# A helical minibinder against a Sphingomonadaceae peptidase

The target is a peptidase from Sphingomonadaceae.

Target sequence: MVELVHVPLLNVEASAGHGALAEMEAKSAQFGFDEKWLRRLTASKASSLSIIAVHGDSMEPTLHDGDEVMVDLGDGQSRLRDGIYVLRMDDMLSVKRIALEPQGKRASVLSDNPAYPSWRGLEKRTLNIVGRVLWFGRAL

Starting binder: MTEEERRRMITLYIIAEHAQEAVAKLEKKSGDFSEEEKKELKSIKKILKKLKKILQKILEKNQ

Predicted complex (target, then binder):
Amino acid sequence: MVELVHVPLLNVEASAGHGALAEMEAKSAQFGFDEKWLRRLTASKASSLSIIAVHGDSMEPTLHDGDEVMVDLGDGQSRLRDGIYVLRMDDMLSVKRIALEPQGKRASVLSDNPAYPSWRGLEKRTLNIVGRVLWFGRAL
Amino acid sequence: MTEEERRRMITLYIIAEHAQEAVAKLEKKSGDFSEEEKKELKSIKKILKKLKKILQKILEKNQ
Repeated sequence: MVELVHVPLLNVEASAGHGALAEMEAKSAQFGFDEKWLRRLTASKASSLSIIAVHGDSMEPTLHDGDEVMVDLGDGQSRLRDGIYVLRMDDMLSVKRIALEPQGKRASVLSDNPAYPSWRGLEKRTLNIVGRVLWFGRAL
Repeated sequence: MTEEERRRMITLYIIAEHAQEAVAKLEKKSGDFSEEEKKELKSIKKILKKLKKILQKILEKNQ
């Protein structure tokens, strides 16, 4: 018997202007994953996982426009560490790299694409972290 | 500038990035628009690019 955990694909583009209603409509697709495989990526509940599309090229070459990323919504602000995260700024979501500064109270918000600026010295408490990016898929 | 002001300006920069992406997607549907509307989209892209440059300069100067 194959045990699959379903992770919803969310359409967060529509949520930028119209909030939670568009997110509920975007639950039209699901991805099935082996539970043991998911446990290698995260200890969070499967219900805390979502998949969203990457928009723009600010994380190239790591992530490309149209990539689908698995986001751990249960792994965010309280455990913030070096890694790729989904941030909320106002009602907009962005995928960025976080690098903690040595004293652990401040972080840099980085774009992997060198054509984009990096923002250093931000207090961690002012960042609105949606979740940690665990994995991505790309249609070729 | 204050920590809060800096964060808000970074937020505004990110908003401009998202707006540019949205305009680019609208341009892919340019067959749905009049020539005047196509010109307006082009102008909006230019303005957003300028806004990003100004914000980046301010943020780098006060970092």

Nothing here has been tested at the bench: all structures and effects on binding are computed predictions.

## The polar side chains of helix 1

Step 1 makes Lys25→Arg in helix 1 of the starting binder, and predicted binding is essentially unchanged. Arginine keeps lysine's salt bridge to target Glu13 and adds packing against it, so either positive side chain seems to serve. The starting binder remains the template, meaning the best design so far, which is replaced only by a superior variant.

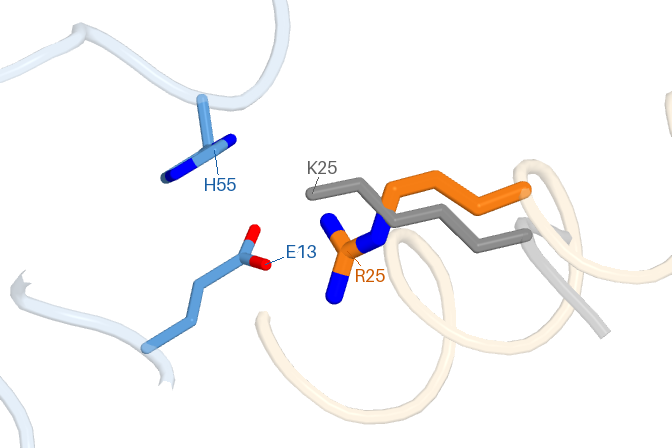
Lys25→Arg beside target Glu13 and His55, with the old side chain gray, the new one orange and target residues blue. Throughout, dashed lines are the polar contacts of just the one model drawn; some don't hold up in repeat predictions, and the text doesn't count them.

Step 2, Glu17→His, is predicted to destabilize the complex. The glutamate forms a salt bridge with target Lys96 and rests against target Tyr116. With histidine, the binder cannot be placed reliably. A mostly neutral ring is probably a poor replacement for the negative charge.

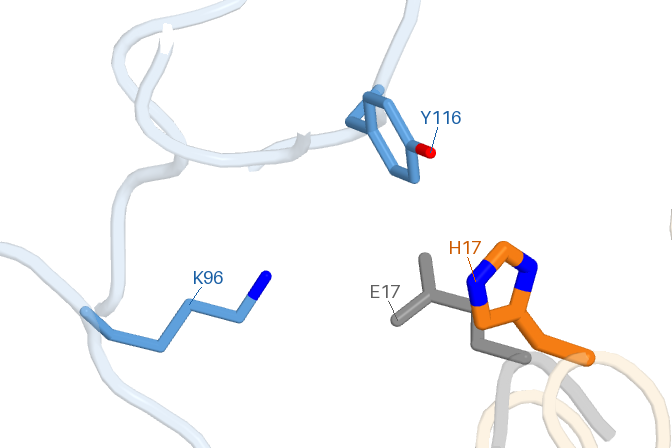
Glu17→His with target Lys96 and Tyr116.

In step 3, Gln20→His leaves predicted binding about the same. Neither side chain makes lasting contact with the target, which may explain the tolerance, although binder Glu3 and Thr11 lose some packing.

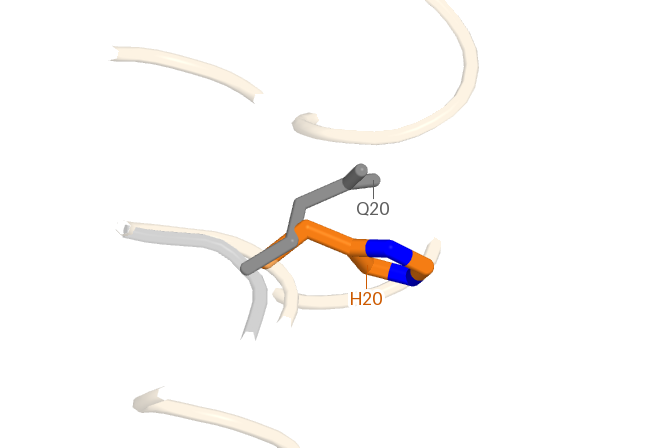
Gln20→His, with no target residue near enough to draw.

## Both helices around target Trp119 and Lys96

Step 4 pairs Lys49→Met with Leu59→Tyr in helix 2, and is computed to be neutral. Position 49 has no stable target partner in either form. Tyrosine preserves leucine's contact with target Trp119 and adds a hydrogen bond to the backbone of target Arg120, without a net benefit for the pair.

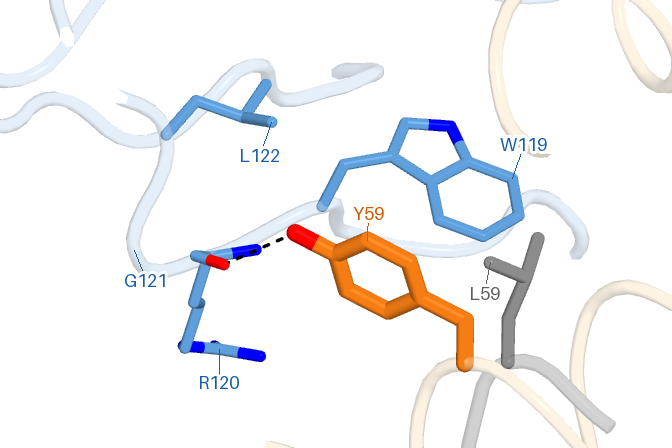
Leu59→Tyr with target Trp119, Arg120, Gly121 and Leu122.

Step 5 combines Ile10→Leu in helix 1 with Leu59→Val, and predicted binding is unchanged. Binder residue 10 still touches target Met89 and Trp119 but trades Leu122 for Val109, while binder Val59 stays against the tryptophan. These aliphatic exchanges seem to rearrange the hydrophobic contact without extending it.

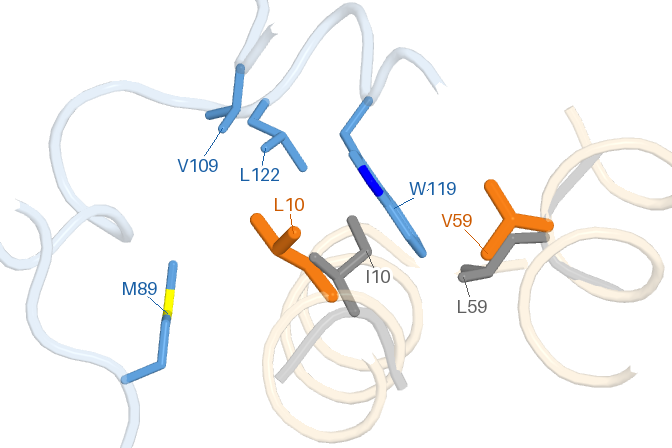
Ile10→Leu and Leu59→Val with target Met89, Val109, Trp119 and Leu122.

Step 6, Glu17→Phe with Leu59→Val, is inferior by the score. No dependable binding geometry emerges, so the new contacts are unknown. Since the valine is tolerated in step 5, suspicion falls on phenylalanine, which cannot form a salt bridge with target Lys96.

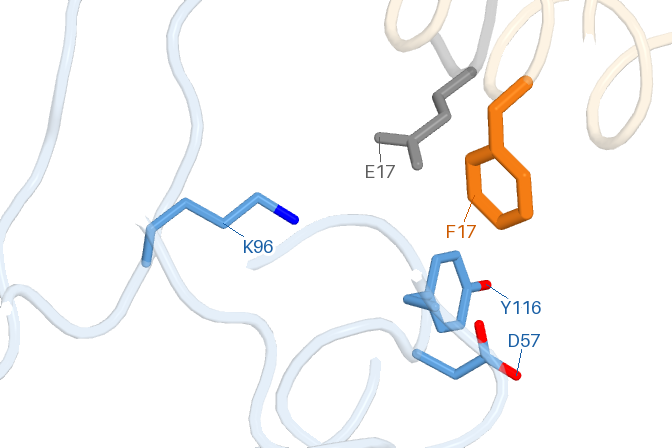
Glu17→Phe with target Asp57, Lys96 and Tyr116.

With Glu17→Ser and Glu21→Ala in step 7, predicted binding is reduced. In the template, Glu21 of helix 1 touches target His55 and hydrogen-bonds to the backbone of target Gly56, though it lies near the like charge of target Asp65. The variant's placement is uncertain. Any relief of repulsion apparently fails to offset removing both glutamates.

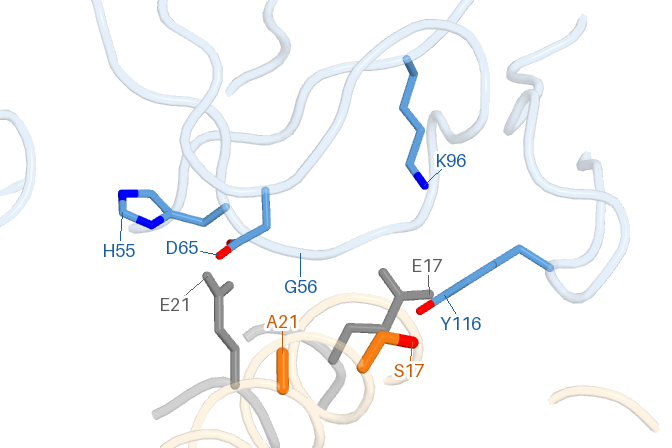
Glu17→Ser and Glu21→Ala with target His55, Gly56, Asp65, Lys96 and Tyr116.

Step 8 introduces Ile10→Phe and Leu59→Tyr, and predicted binding is greatly improved. Phenylalanine keeps isoleucine's contacts with target Met89, Trp119 and Leu122, and also reaches target Leu87, Val109 and Leu127. Binder Tyr59 lies against target Trp119 and Arg120, hydrogen-bonding to the latter's backbone, and binder Ile15 now meets target Asp90.

The larger ring at position 10 plausibly fills a hydrophobic pocket that isoleucine and leucine only partly occupy. The neutral result with tyrosine in step 4 supports this reading, but the substitutions may also cooperate. Both enter the template.

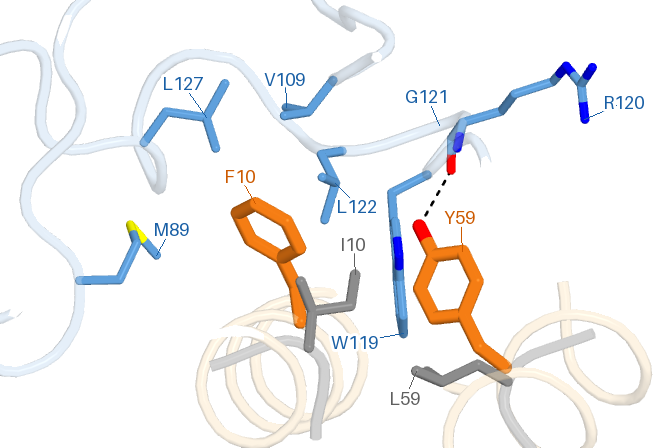
Ile10→Phe and Leu59→Tyr with target Met89, Val109, Trp119, Arg120, Leu122 and Leu127.

## The surface around target Met89 and Pro117

Step 9 makes Arg7→Gln and Ile14→Val in helix 1, a pair computed to be strongly unfavorable. Glutamine retains arginine's packing with target Thr126 and adds a hydrogen bond, while valine contacts target Met89, which isoleucine only grazes. These local changes do not explain the decline. The cost may be indirect, as binder Phe10 loses target Leu127 and binder Ile15 loses target Asp90.

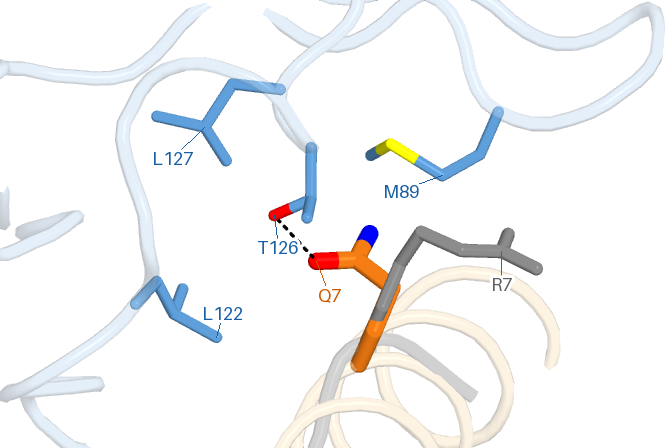
Arg7→Gln with target Met89, Leu122, Thr126 and Leu127.

In step 10, Ile14→Thr with Glu17→Gln sharply reduces predicted binding. Threonine meets target Met89, and glutamine stays against target Tyr116, but the salt bridge to target Lys96 disappears. Binder Phe10, Ile15 and Glu21 also lose packing. A need for charge at position 17 fits every replacement tried there, although position 14 may share the blame.

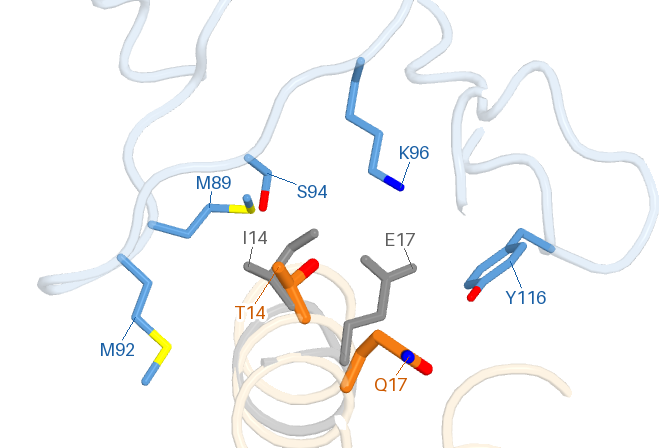
Ile14→Thr and Glu17→Gln with target Met89, Met92, Ser94, Lys96 and Tyr116.

Step 11, Met9→Leu in helix 1 with Gln56→Asn in helix 2, is predicted to stabilize the complex. Residue 9 only brushes target Trp119 before and after. Asparagine keeps glutamine's contact with target Pro117, adds target Trp119 and hydrogen-bonds to the backbone of target Ser118. The shorter amide may fit this loop better, though its effect is not isolated. Both substitutions are carried forward.

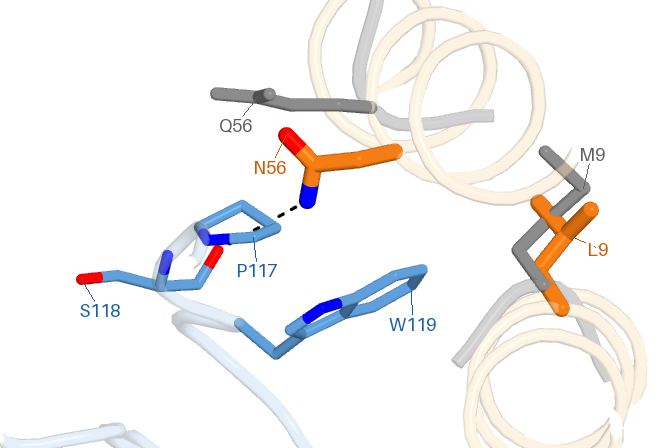
Met9→Leu and Gln56→Asn with target Pro117, Ser118 and Trp119.

Step 12 makes Arg7→Phe alone and is far inferior by the score. The ring keeps the contact with target Thr126 and gains target Met89, but binder Phe10 loses target Leu87 and Leu127, and binder Ile15 leaves target Asp90. A second ring one helical turn away may disturb how Phe10 sits.

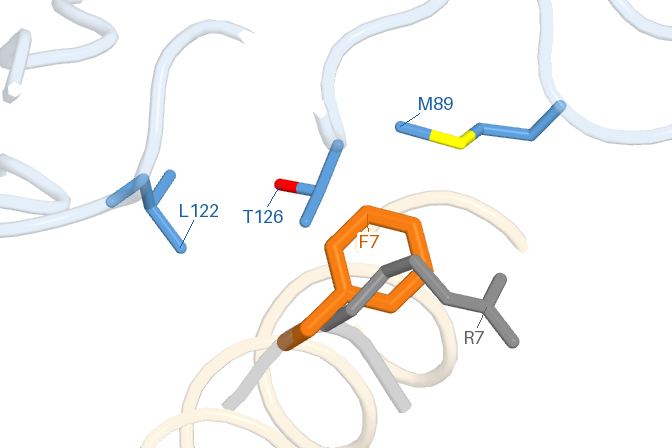
Arg7→Phe with target Met89, Leu122 and Thr126.

Thr11→Asn and Ala19→Leu, both in helix 1, make up step 13 and are computed to be unfavorable. Asparagine settles against target Met89, which threonine hardly reaches, while residue 19 has no persistent target contact either way. Binder Phe10 and Ile15 lose the same partners as in step 12, again suggesting an indirect cost.

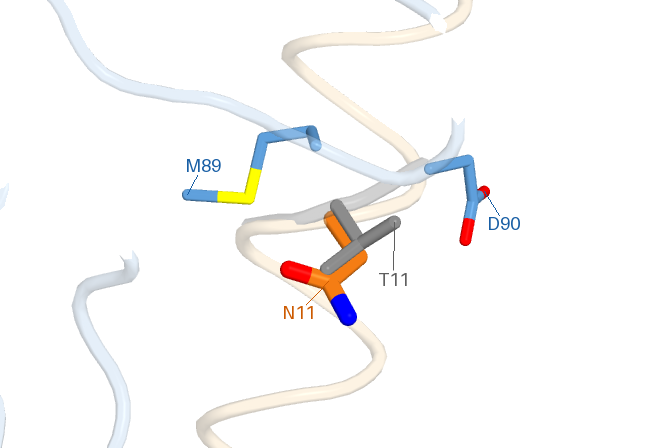
Thr11→Asn with target Met89 and Asp90.

## The start of helix 1 and the flank of helix 2

Step 14 joins Arg6→Glu to Phe10→Tyr, with predicted binding about unchanged. At position 6, a like-charge encounter with target Arg106 becomes a salt bridge, accompanied by a hydrogen bond to the backbone of target Glu123. However, binder Glu3 loses its own bridge to that arginine, and tyrosine keeps the pocket contacts except for target Leu87. Gains and losses may cancel, and the template stands.

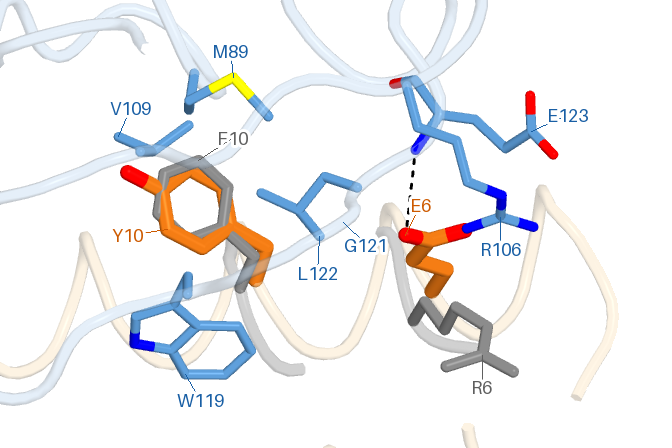
Arg6→Glu and Phe10→Tyr with target Met89, Arg106, Val109, Trp119, Leu122 and Glu123.

Step 15, Lys52→Met in helix 2, improves predicted binding. Lysine just skims target Tyr116, and methionine has no regular target partner, so direct contacts do not explain the gain. Elsewhere, binder Glu17 acquires a hydrogen bond to target Ser58, and binder Lys25 meets target His55. Met52 joins the template.

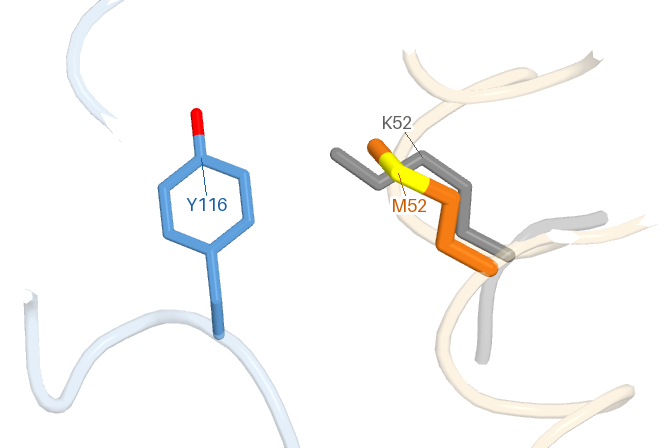
Lys52→Met with target Tyr116.

Step 16 combines Glu3→Asp in helix 1 with Leu55→Arg in helix 2, and is predicted to destabilize the complex severely. Aspartate keeps the salt bridge to target Arg106 but stops packing against target Glu123. Arginine contacts target Pro117 and Trp119, where leucine only grazes the tryptophan. Meanwhile, binder Phe10 loses target Leu87 and Leu127, and binder Glu17 loses target Ser58, which may outweigh the added packing.

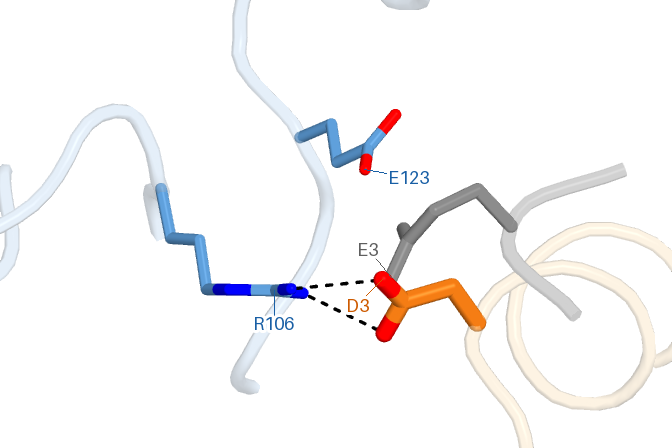
Glu3→Asp with target Arg106 and Glu123.

In step 17, Arg7→Phe together with Lys53→His in helix 2 is about equal to the template by the score. Binder Phe7 again gains target Met89 while binder Phe10 loses target Leu87 and Leu127. Histidine hydrogen-bonds to the backbone of target Ala115, which lysine scarcely touches, and rests on target Pro117. Given step 12, these contacts may compensate for Phe7, though the template has also changed since then. Neither substitution is kept.

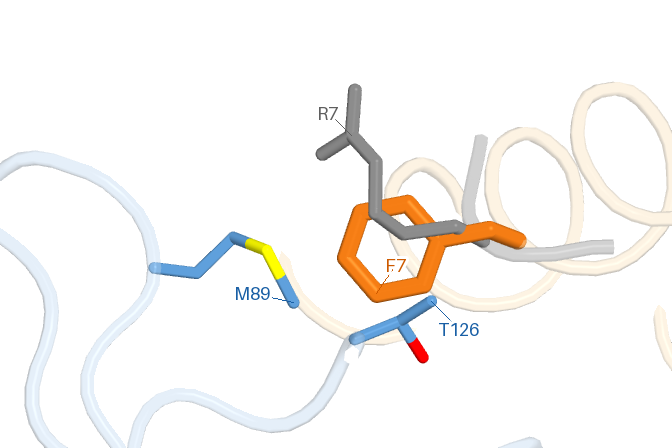
Arg7→Phe with target Met89 and Thr126.

## The interface as a whole

The best design is the template from step 15, carrying Met9→Leu, Ile10→Phe, Lys52→Met, Gln56→Asn and Leu59→Tyr. Its predicted binding is greatly improved over the start, and its interface is modelled with confidence.

Final binder: MTEEERRRLFTLYIIAEHAQEAVAKLEKKSGDFSEEEKKELKSIKKILKKLMKILNKIYEKNQ

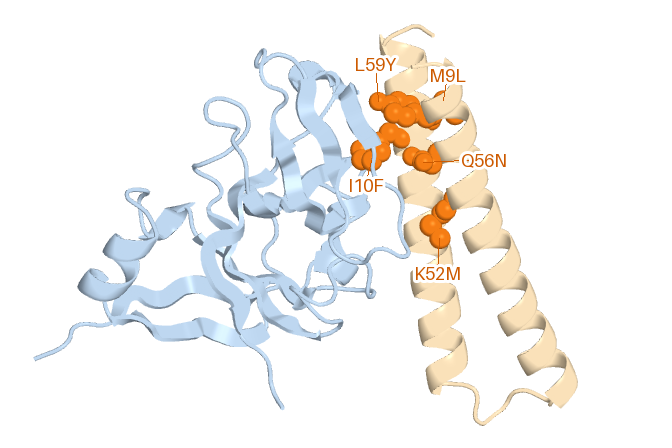
The final complex, with the target pale blue, the binder pale orange and side chains that differ from the start as orange spheres.

The predictions favor an aromatic ring at binder position 10, in the pocket lined by target Leu87, Met89, Val109, Trp119, Leu122 and Leu127. They also favor glutamate at position 17, facing target Lys96. On helix 2, the preferred combination has Asn56 and Tyr59 packing around target Trp119 and hydrogen-bonding to the nearby backbone, with methionine rather than lysine at position 52.

In the modelled complex, binder Tyr13 adds packing against target Pro117 and Trp119, and binder His18 hydrogen-bonds to target Leu93 and Ser94. Complementary charges flank the site: binder Glu3 pairs with target Arg106, and lysine or arginine at position 25 with target Glu13.

The predictions argue against removing the charge at position 17 or introducing Phe7 alone. Smaller side chains at position 14 also warrant caution, although they appear only in paired substitutions. Finally, be wary of new peripheral contacts that draw Phe10 away from target Leu87 or Leu127, a trade that usually, though not always, accompanies reduced predicted binding.